The binder covers a β-sheet face of a bacterial DUF4249 family protein, along with neighbouring loops. On this target surface, nonpolar valine, isoleucine, proline and phenylalanine side chains lie beside polar and charged ones. All structures and outcomes below are model-based predictions, untested by experiment.

Target sequence: MKTLLKNLFFLVILTSFLGLSHSCKNNDPSVIKIYVRSASNQLVGDAQVIIVGDVNSNPTTNPYVDTLISNSSGFAQFNMAPYYDAAEKDQTVAYFDVFVKSDTKIAEGYIRSRKHTTAVESIFLPL

Starting binder, the initial running best: DEELEKEIAELVKELDVSSVISLKKSKVVLFTIGGNGYLYFPAVKRVVKFNSSSAIADILAEFGEEVDPKTVAEALKEIKKFLAKQ

Predicted structure:
Amino acid sequence: MKTLLKNLFFLVILTSFLGLSHSCKNNDPSVIKIYVRSASNQLVGDAQVIIVGDVNSNPTTNPYVDTLISNSSGFAQFNMAPYYDAAEKDQTVAYFDVFVKSDTKIAEGYIRSRKHTTAVESIFLPL
Amino acid sequence: DEELEKEIAELVKELDVSSVISLKKSKVVLFTIGGNGYLYFPAVKRVVKFNSSSAIADILAEFGEEVDPKTVAEALKEIKKFLAKQ
């Protein structure tokens, strides 16, 4: 009787362990990182960076806008959790137009974001 | 079209719109109302609000294109609905 009860108890613990391990979830942050560079490939701080959701992309991106200023290391880093958390469906991919201004110089670009990844793009200002 | 221009002027006055910028490439229209920005996405007829309209308006003006009056009127009607829900 004691040996049978011990075996049943061990079996329950083992199956509970397997159930817990099987529900792993990806918790990596969703990030867009935009480097701003001069025409001579120098990093540019203090530039305005805007991302705008491309609702005409395939798959479709939801309407979205966010803005940051590039830091002293020449990049703007967007936290995309508000975008992906607000999605009505579990979307994993999104596309954004990128607009950059530094002083009188402007540039635009485009970036593909994937949930739980860091997407990186460099935008070059004209001469 | 005089009727459409009159409708736009009435909505601009009613909502107290201070600026309108259209982006042809992105096919979006930005409106500044009460220090806030409202970006209209015509393809899906949706409005997104954001708080820092002056910085976005300044940069998007460099990319601005000729505005379609029909799209502007549509946008203002959708913004009016959006504001009524808040």

## Design 1

Q: What do binder substitutions L23→V and F50→L do?

A: They give a predicted gain and are carried forward. In strand 1, V23 reaches target F99, whereas L23 had no steady contact. In strand 4, the smaller L50 still touches target V65. The added nonpolar contact may help.

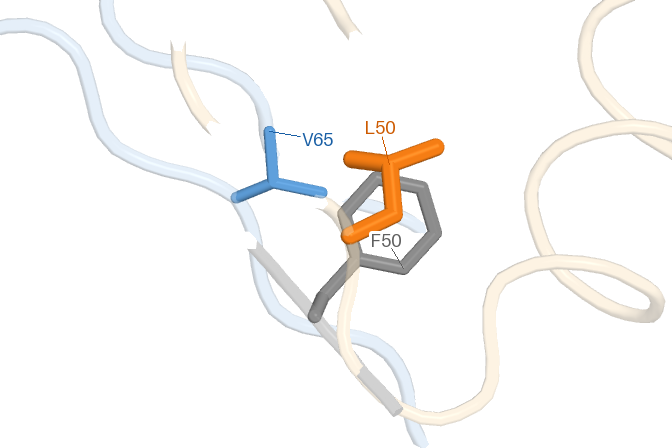
F50→L beside target V65, with the old side chain gray, the new one orange and target residues blue. Here and below, any dashes link polar atoms that lie close in one sampled model; the text counts only contacts that most of the models share.

## Design 2

Q: How do V44→Y and L50→D fare?

A: The design ranks worse and is dropped. Loop residue Y44 retains target V55 and P63 and adds hydrogen bonds to target T60 and N62. However, D50 only grazes target V65, plausibly a poor neighbour for a charge.

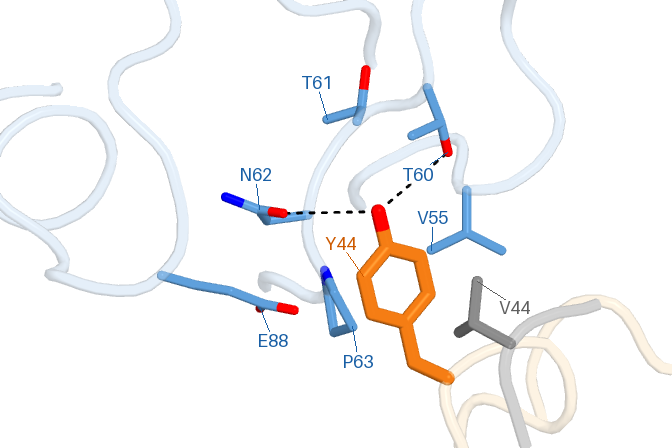
V44→Y near target V55, T60, N62 and P63.

## Design 3

Q: What follows from K27→Q with A43→V?

A: Predicted binding is greatly reduced, so neither stays. V43 settles against target V55, but Q27 replaces salt bridges to target D54 and D97 with a hydrogen bond to the former. Losing charge pairing probably outweighs the packing.

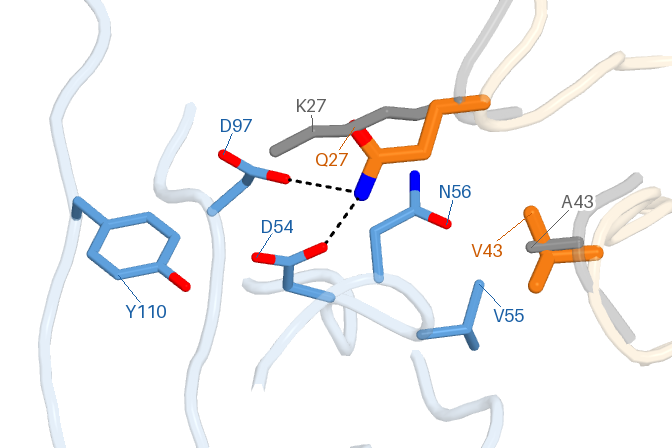
K27→Q and A43→V near target D54, V55, N56 and D97.

## Design 4

Q: What about R46→L, I59→V and F63→A?

A: This is a far poorer predicted binder and is discarded. No reliable pose emerges. Alanine removes the helix 2 ring that covered target F99, I106 and A107, a possible cause.

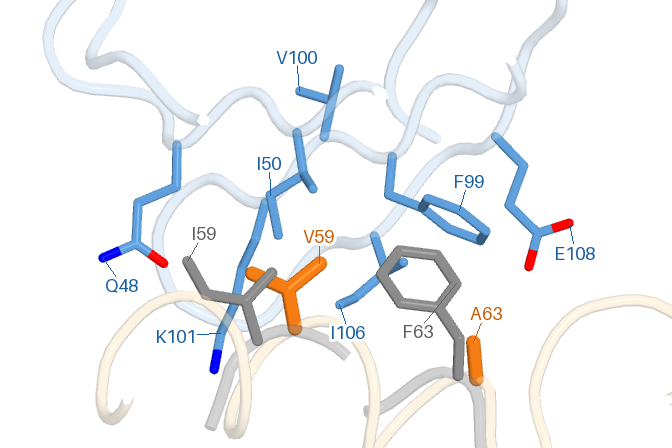
I59→V and F63→A near target I50, F99 and I106.

## Design 5

Q: How do L39→V, A43→K and I59→V compare with the running best?

A: The modelled interaction gets stronger, and all three are kept. V39 retains target V65, K43 lies against target V55 and N56, which alanine scarcely reached, and V59 adds target K101. Binder K25 also replaces K24 against target D97 and F99. Any of these could contribute.

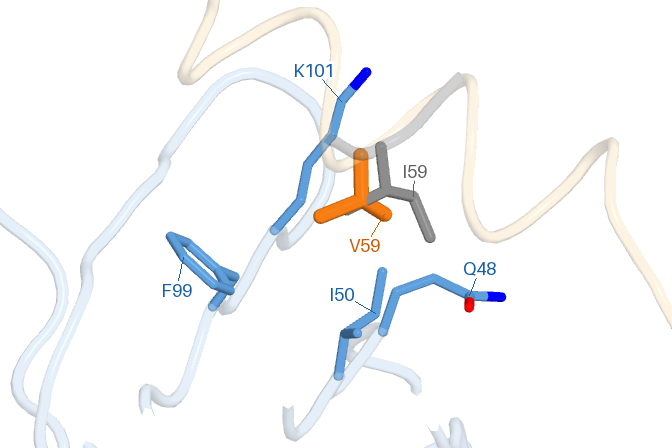
I59→V among target Q48, I50, F99 and K101.

## Design 6

Q: What happens with V28→R and V44→L?

A: A large predicted loss rules them out. R28 gains a salt bridge to target D97, and L44 adds target T60. Binder K25, however, loses packing against target D97 and F99, suggesting that arginine competes for an occupied site.

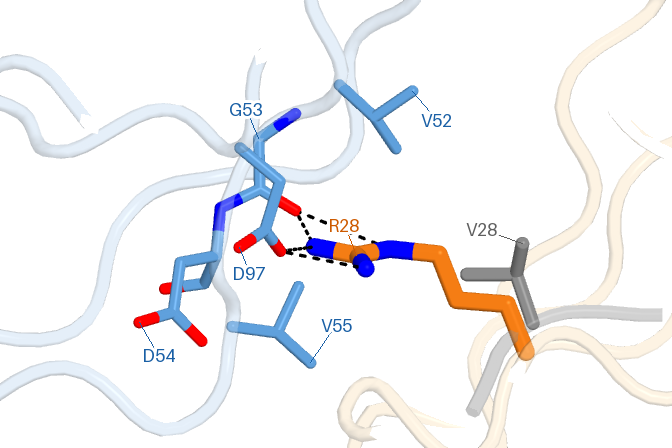
V28→R near target V52, G53 and D97.

## Design 7

Q: Where do K25→R and F41→E rank?

A: They rank far worse and are dropped. The binder's placement becomes uncertain. F41, in strand 3, sat against target V52, V55, P63 and V65, a nonpolar patch where burying glutamate is probably costly.

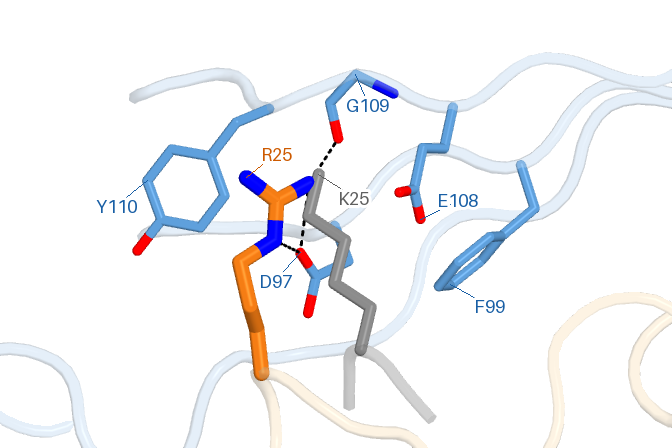
K25→R near target D97, F99 and E108.

## Design 8

Q: What comes of S26→F, F41→M and F63→K?

A: Predicted binding is sharply reduced, and none is retained. Without a dependable pose, the new contacts are unknown. Both original interface rings disappear, as does the serine hydroxyl that bonded to target D97.

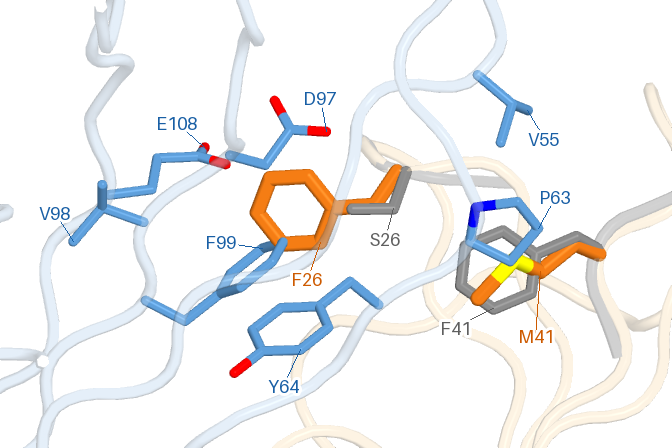
F41→M and S26→F, overlaid on the earlier pose, near target V55, P63 and D97.

## Design 9

Q: What is the effect of F41→W with I56→M?

A: The modelled interaction gets much weaker, so the running best stands. M56 keeps isoleucine's partners, while W41 adds target Y64 and a hydrogen bond to the target G53 backbone. Yet the pose shifts and binder K25 loses its packing. Tryptophan may be too bulky here.

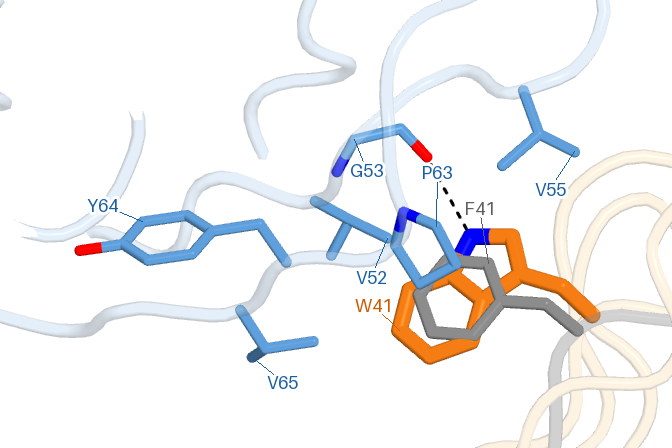
F41→W near target V52, G53, P63 and Y64.

## Design 10

Q: How does a design with D58→S and F63→G perform?

A: It is a much poorer predicted binder and is set aside. Position 58 hardly touches the target either way. Glycine gives up the ring's packing across target F99, I106, A107 and E108 and may also loosen the helix.

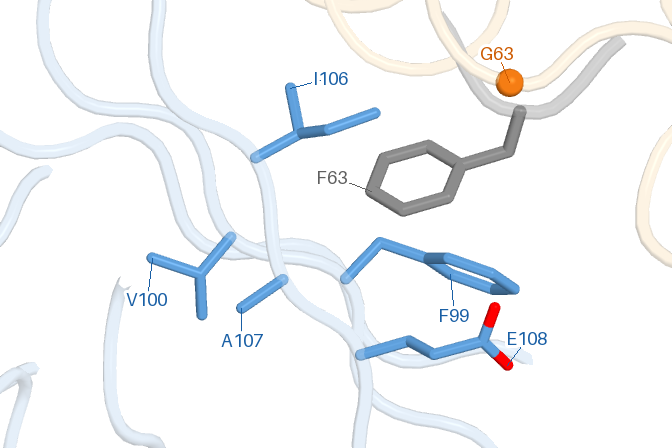
F63→G beside target F99, I106 and E108.

## Design 11

Q: What do K25→M, F41→L and L60→Y bring?

A: They bring a large predicted loss and are discarded. The model cannot place this binder confidently. Methionine cannot preserve the salt bridge to target D97, and the other substitutions reshape nonpolar contacts, including those with target I50 and F99, so the cause is unresolved.

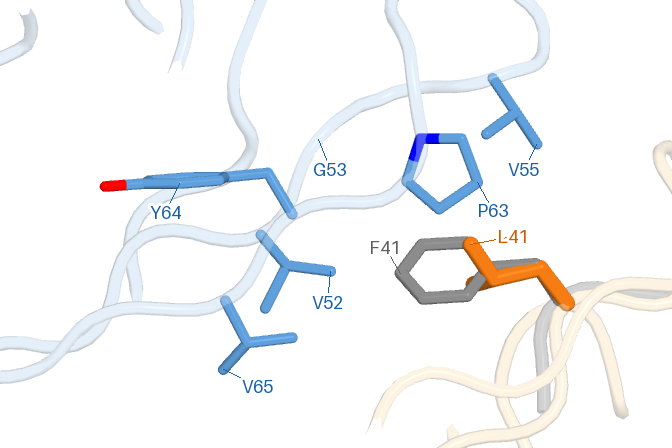
F41→L, overlaid on the earlier pose, near target V52, V55, P63 and V65.

## Design 12

Q: What results from I56→T and F63→L?

A: The pair ranks far worse and is not kept. T56 hydrogen-bonds to target T67, where isoleucine packed. L63 retains target F99 and I106 but misses target A107 and E108, and binder K25 loses contacts too. Leucine may lack the ring's reach.

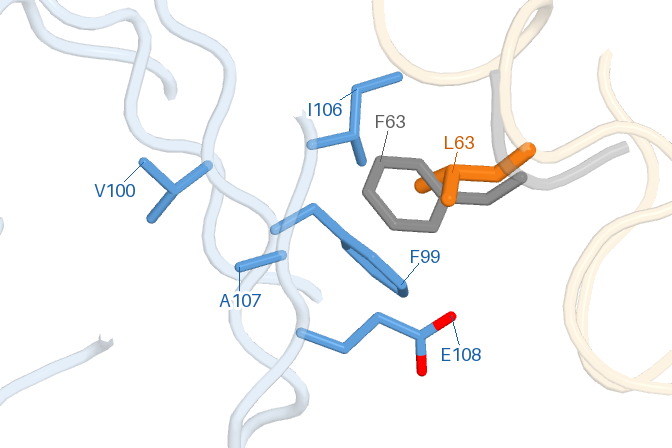
F63→L near target F99, I106, A107 and E108.

## Design 13

Q: How do S26→T and F41→H affect predicted binding?

A: It is greatly reduced, and both are dropped. T26 touches target D97 without serine's hydrogen bond. The smaller, more polar ring of H41 loses target V52 and V65, suggesting that aromaticity alone is insufficient.

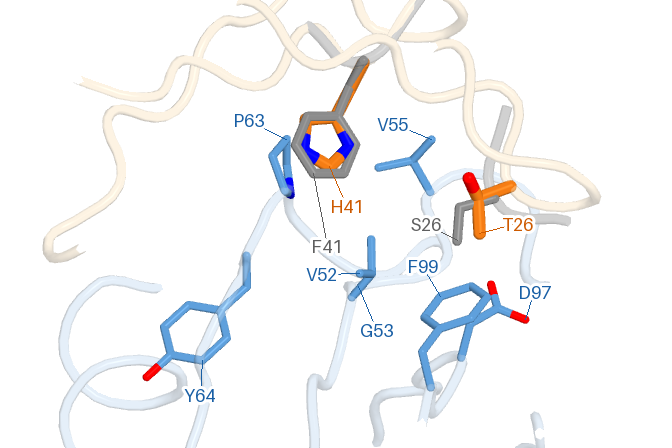
F41→H and S26→T near target V52, V55, P63 and D97.

## Design 14

Q: What if F41→E accompanies V48→I?

A: A large predicted loss leaves the running best in place. No trustworthy pose is found. The change at 48, formerly against target P63, is conservative, making charge at 41 the likelier cause.

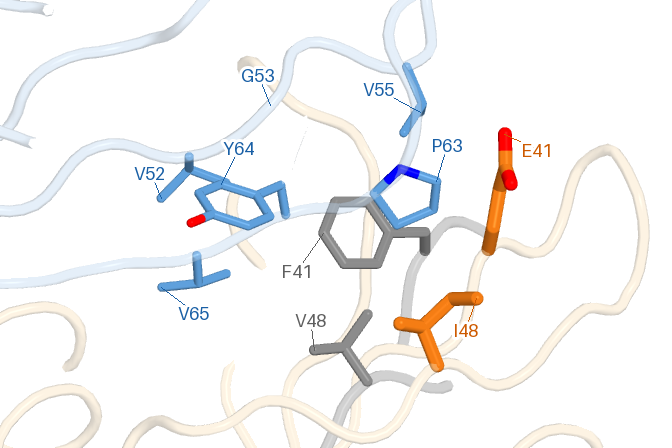
F41→E and V48→I near target V52, P63 and V65.

## Design 15

Q: How do S26→V, F41→T and R46→Y turn out?

A: The modelled interaction gets far weaker, and none carries forward. The new contacts cannot be assigned, but valine lacks the hydroxyl that met target D97, and threonine is probably too small to span phenylalanine's patch.

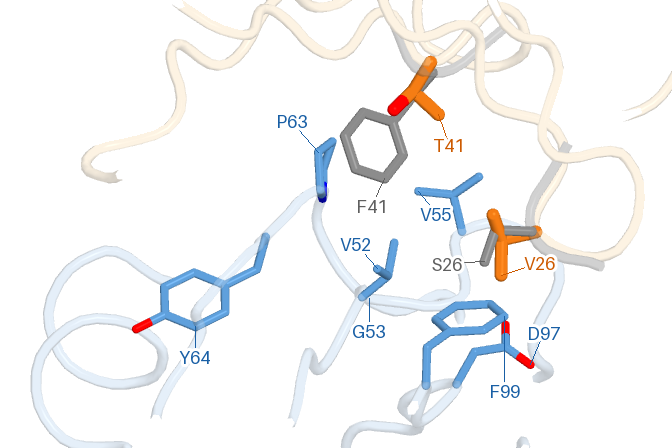
F41→T and S26→V near target V52, P63 and D97.

## Design 16

Q: What happens with V23→I, R46→E and E62→R?

A: The design ranks much worse and is rejected. Positions 23 and 46 keep their partners. R62 turns a salt bridge with target K101 into a meeting of like charges, which a new hydrogen bond to the target T104 backbone apparently cannot offset. Binder K25 also loses packing.

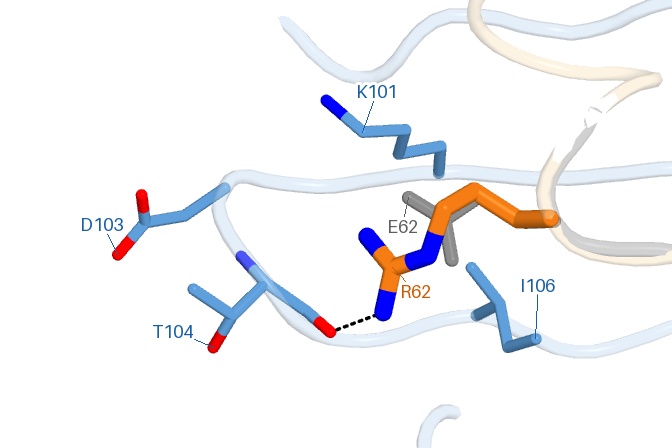
E62→R near target K101, T104 and I106.

## Design 17

Q: What do L50→N and I56→L do?

A: Predicted binding is improved, and both are kept. N50 exchanges packing against target V65 for a hydrogen bond to its backbone. L56 retains target I50 and moves from target T67 to V65, perhaps taking over the nonpolar role while the neutral amide satisfies the backbone.

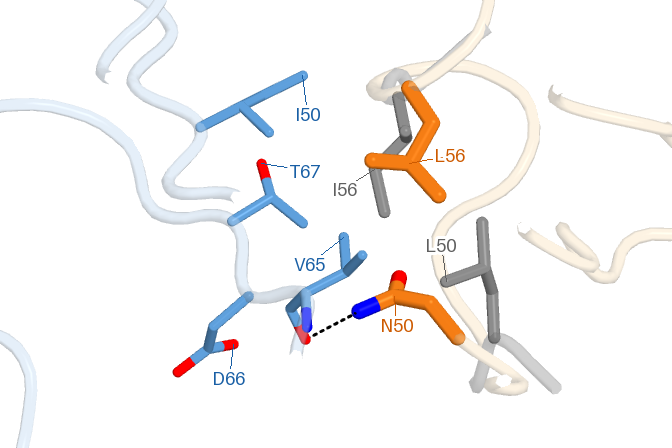
I56→L and L50→N near target I50, V65 and T67.

## The overall best

Design 17 is the best overall and a far better predicted binder than the start. It carries L23→V, L39→V, A43→K, F50→N (by way of leucine), I56→L and I59→V.

Final sequence: DEELEKEIAELVKELDVSSVISVKKSKVVLFTIGGNGYVYFPKVKRVVKNNSSSALADVLAEFGEEVDPKTVAEALKEIKKFLAKQ

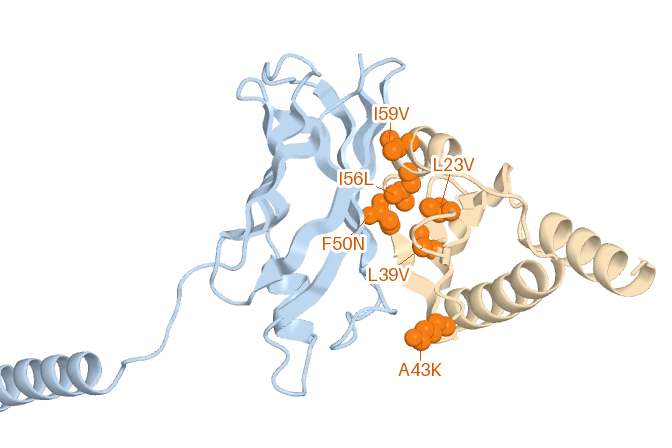
The final complex, with the target pale blue, the binder pale orange and side chains that differ from the start as orange spheres.

Because substitutions always come in groups, individual preferences are inferences. The predictions most consistently favor two binder phenylalanines: F41 on target V52, V55, P63 and V65, and F63 on target F99, I106, A107 and E108. Every design replacing either suffers a large predicted loss. Around them, the predictions favor aliphatic side chains at binder positions 23, 28, 39, 44, 48, 56, 59 and 60.

The favored polar contacts pair binder K25 and S26 with target D97, binder K43 with target N56, binder D58 and E62 with target K101, and binder N50 with the target V65 backbone. Binder K27 also appears worth preserving. The predictions argue against acids at binder positions 41 and 50, a positive charge facing target K101, and larger side chains that add contacts while dislodging binder K25.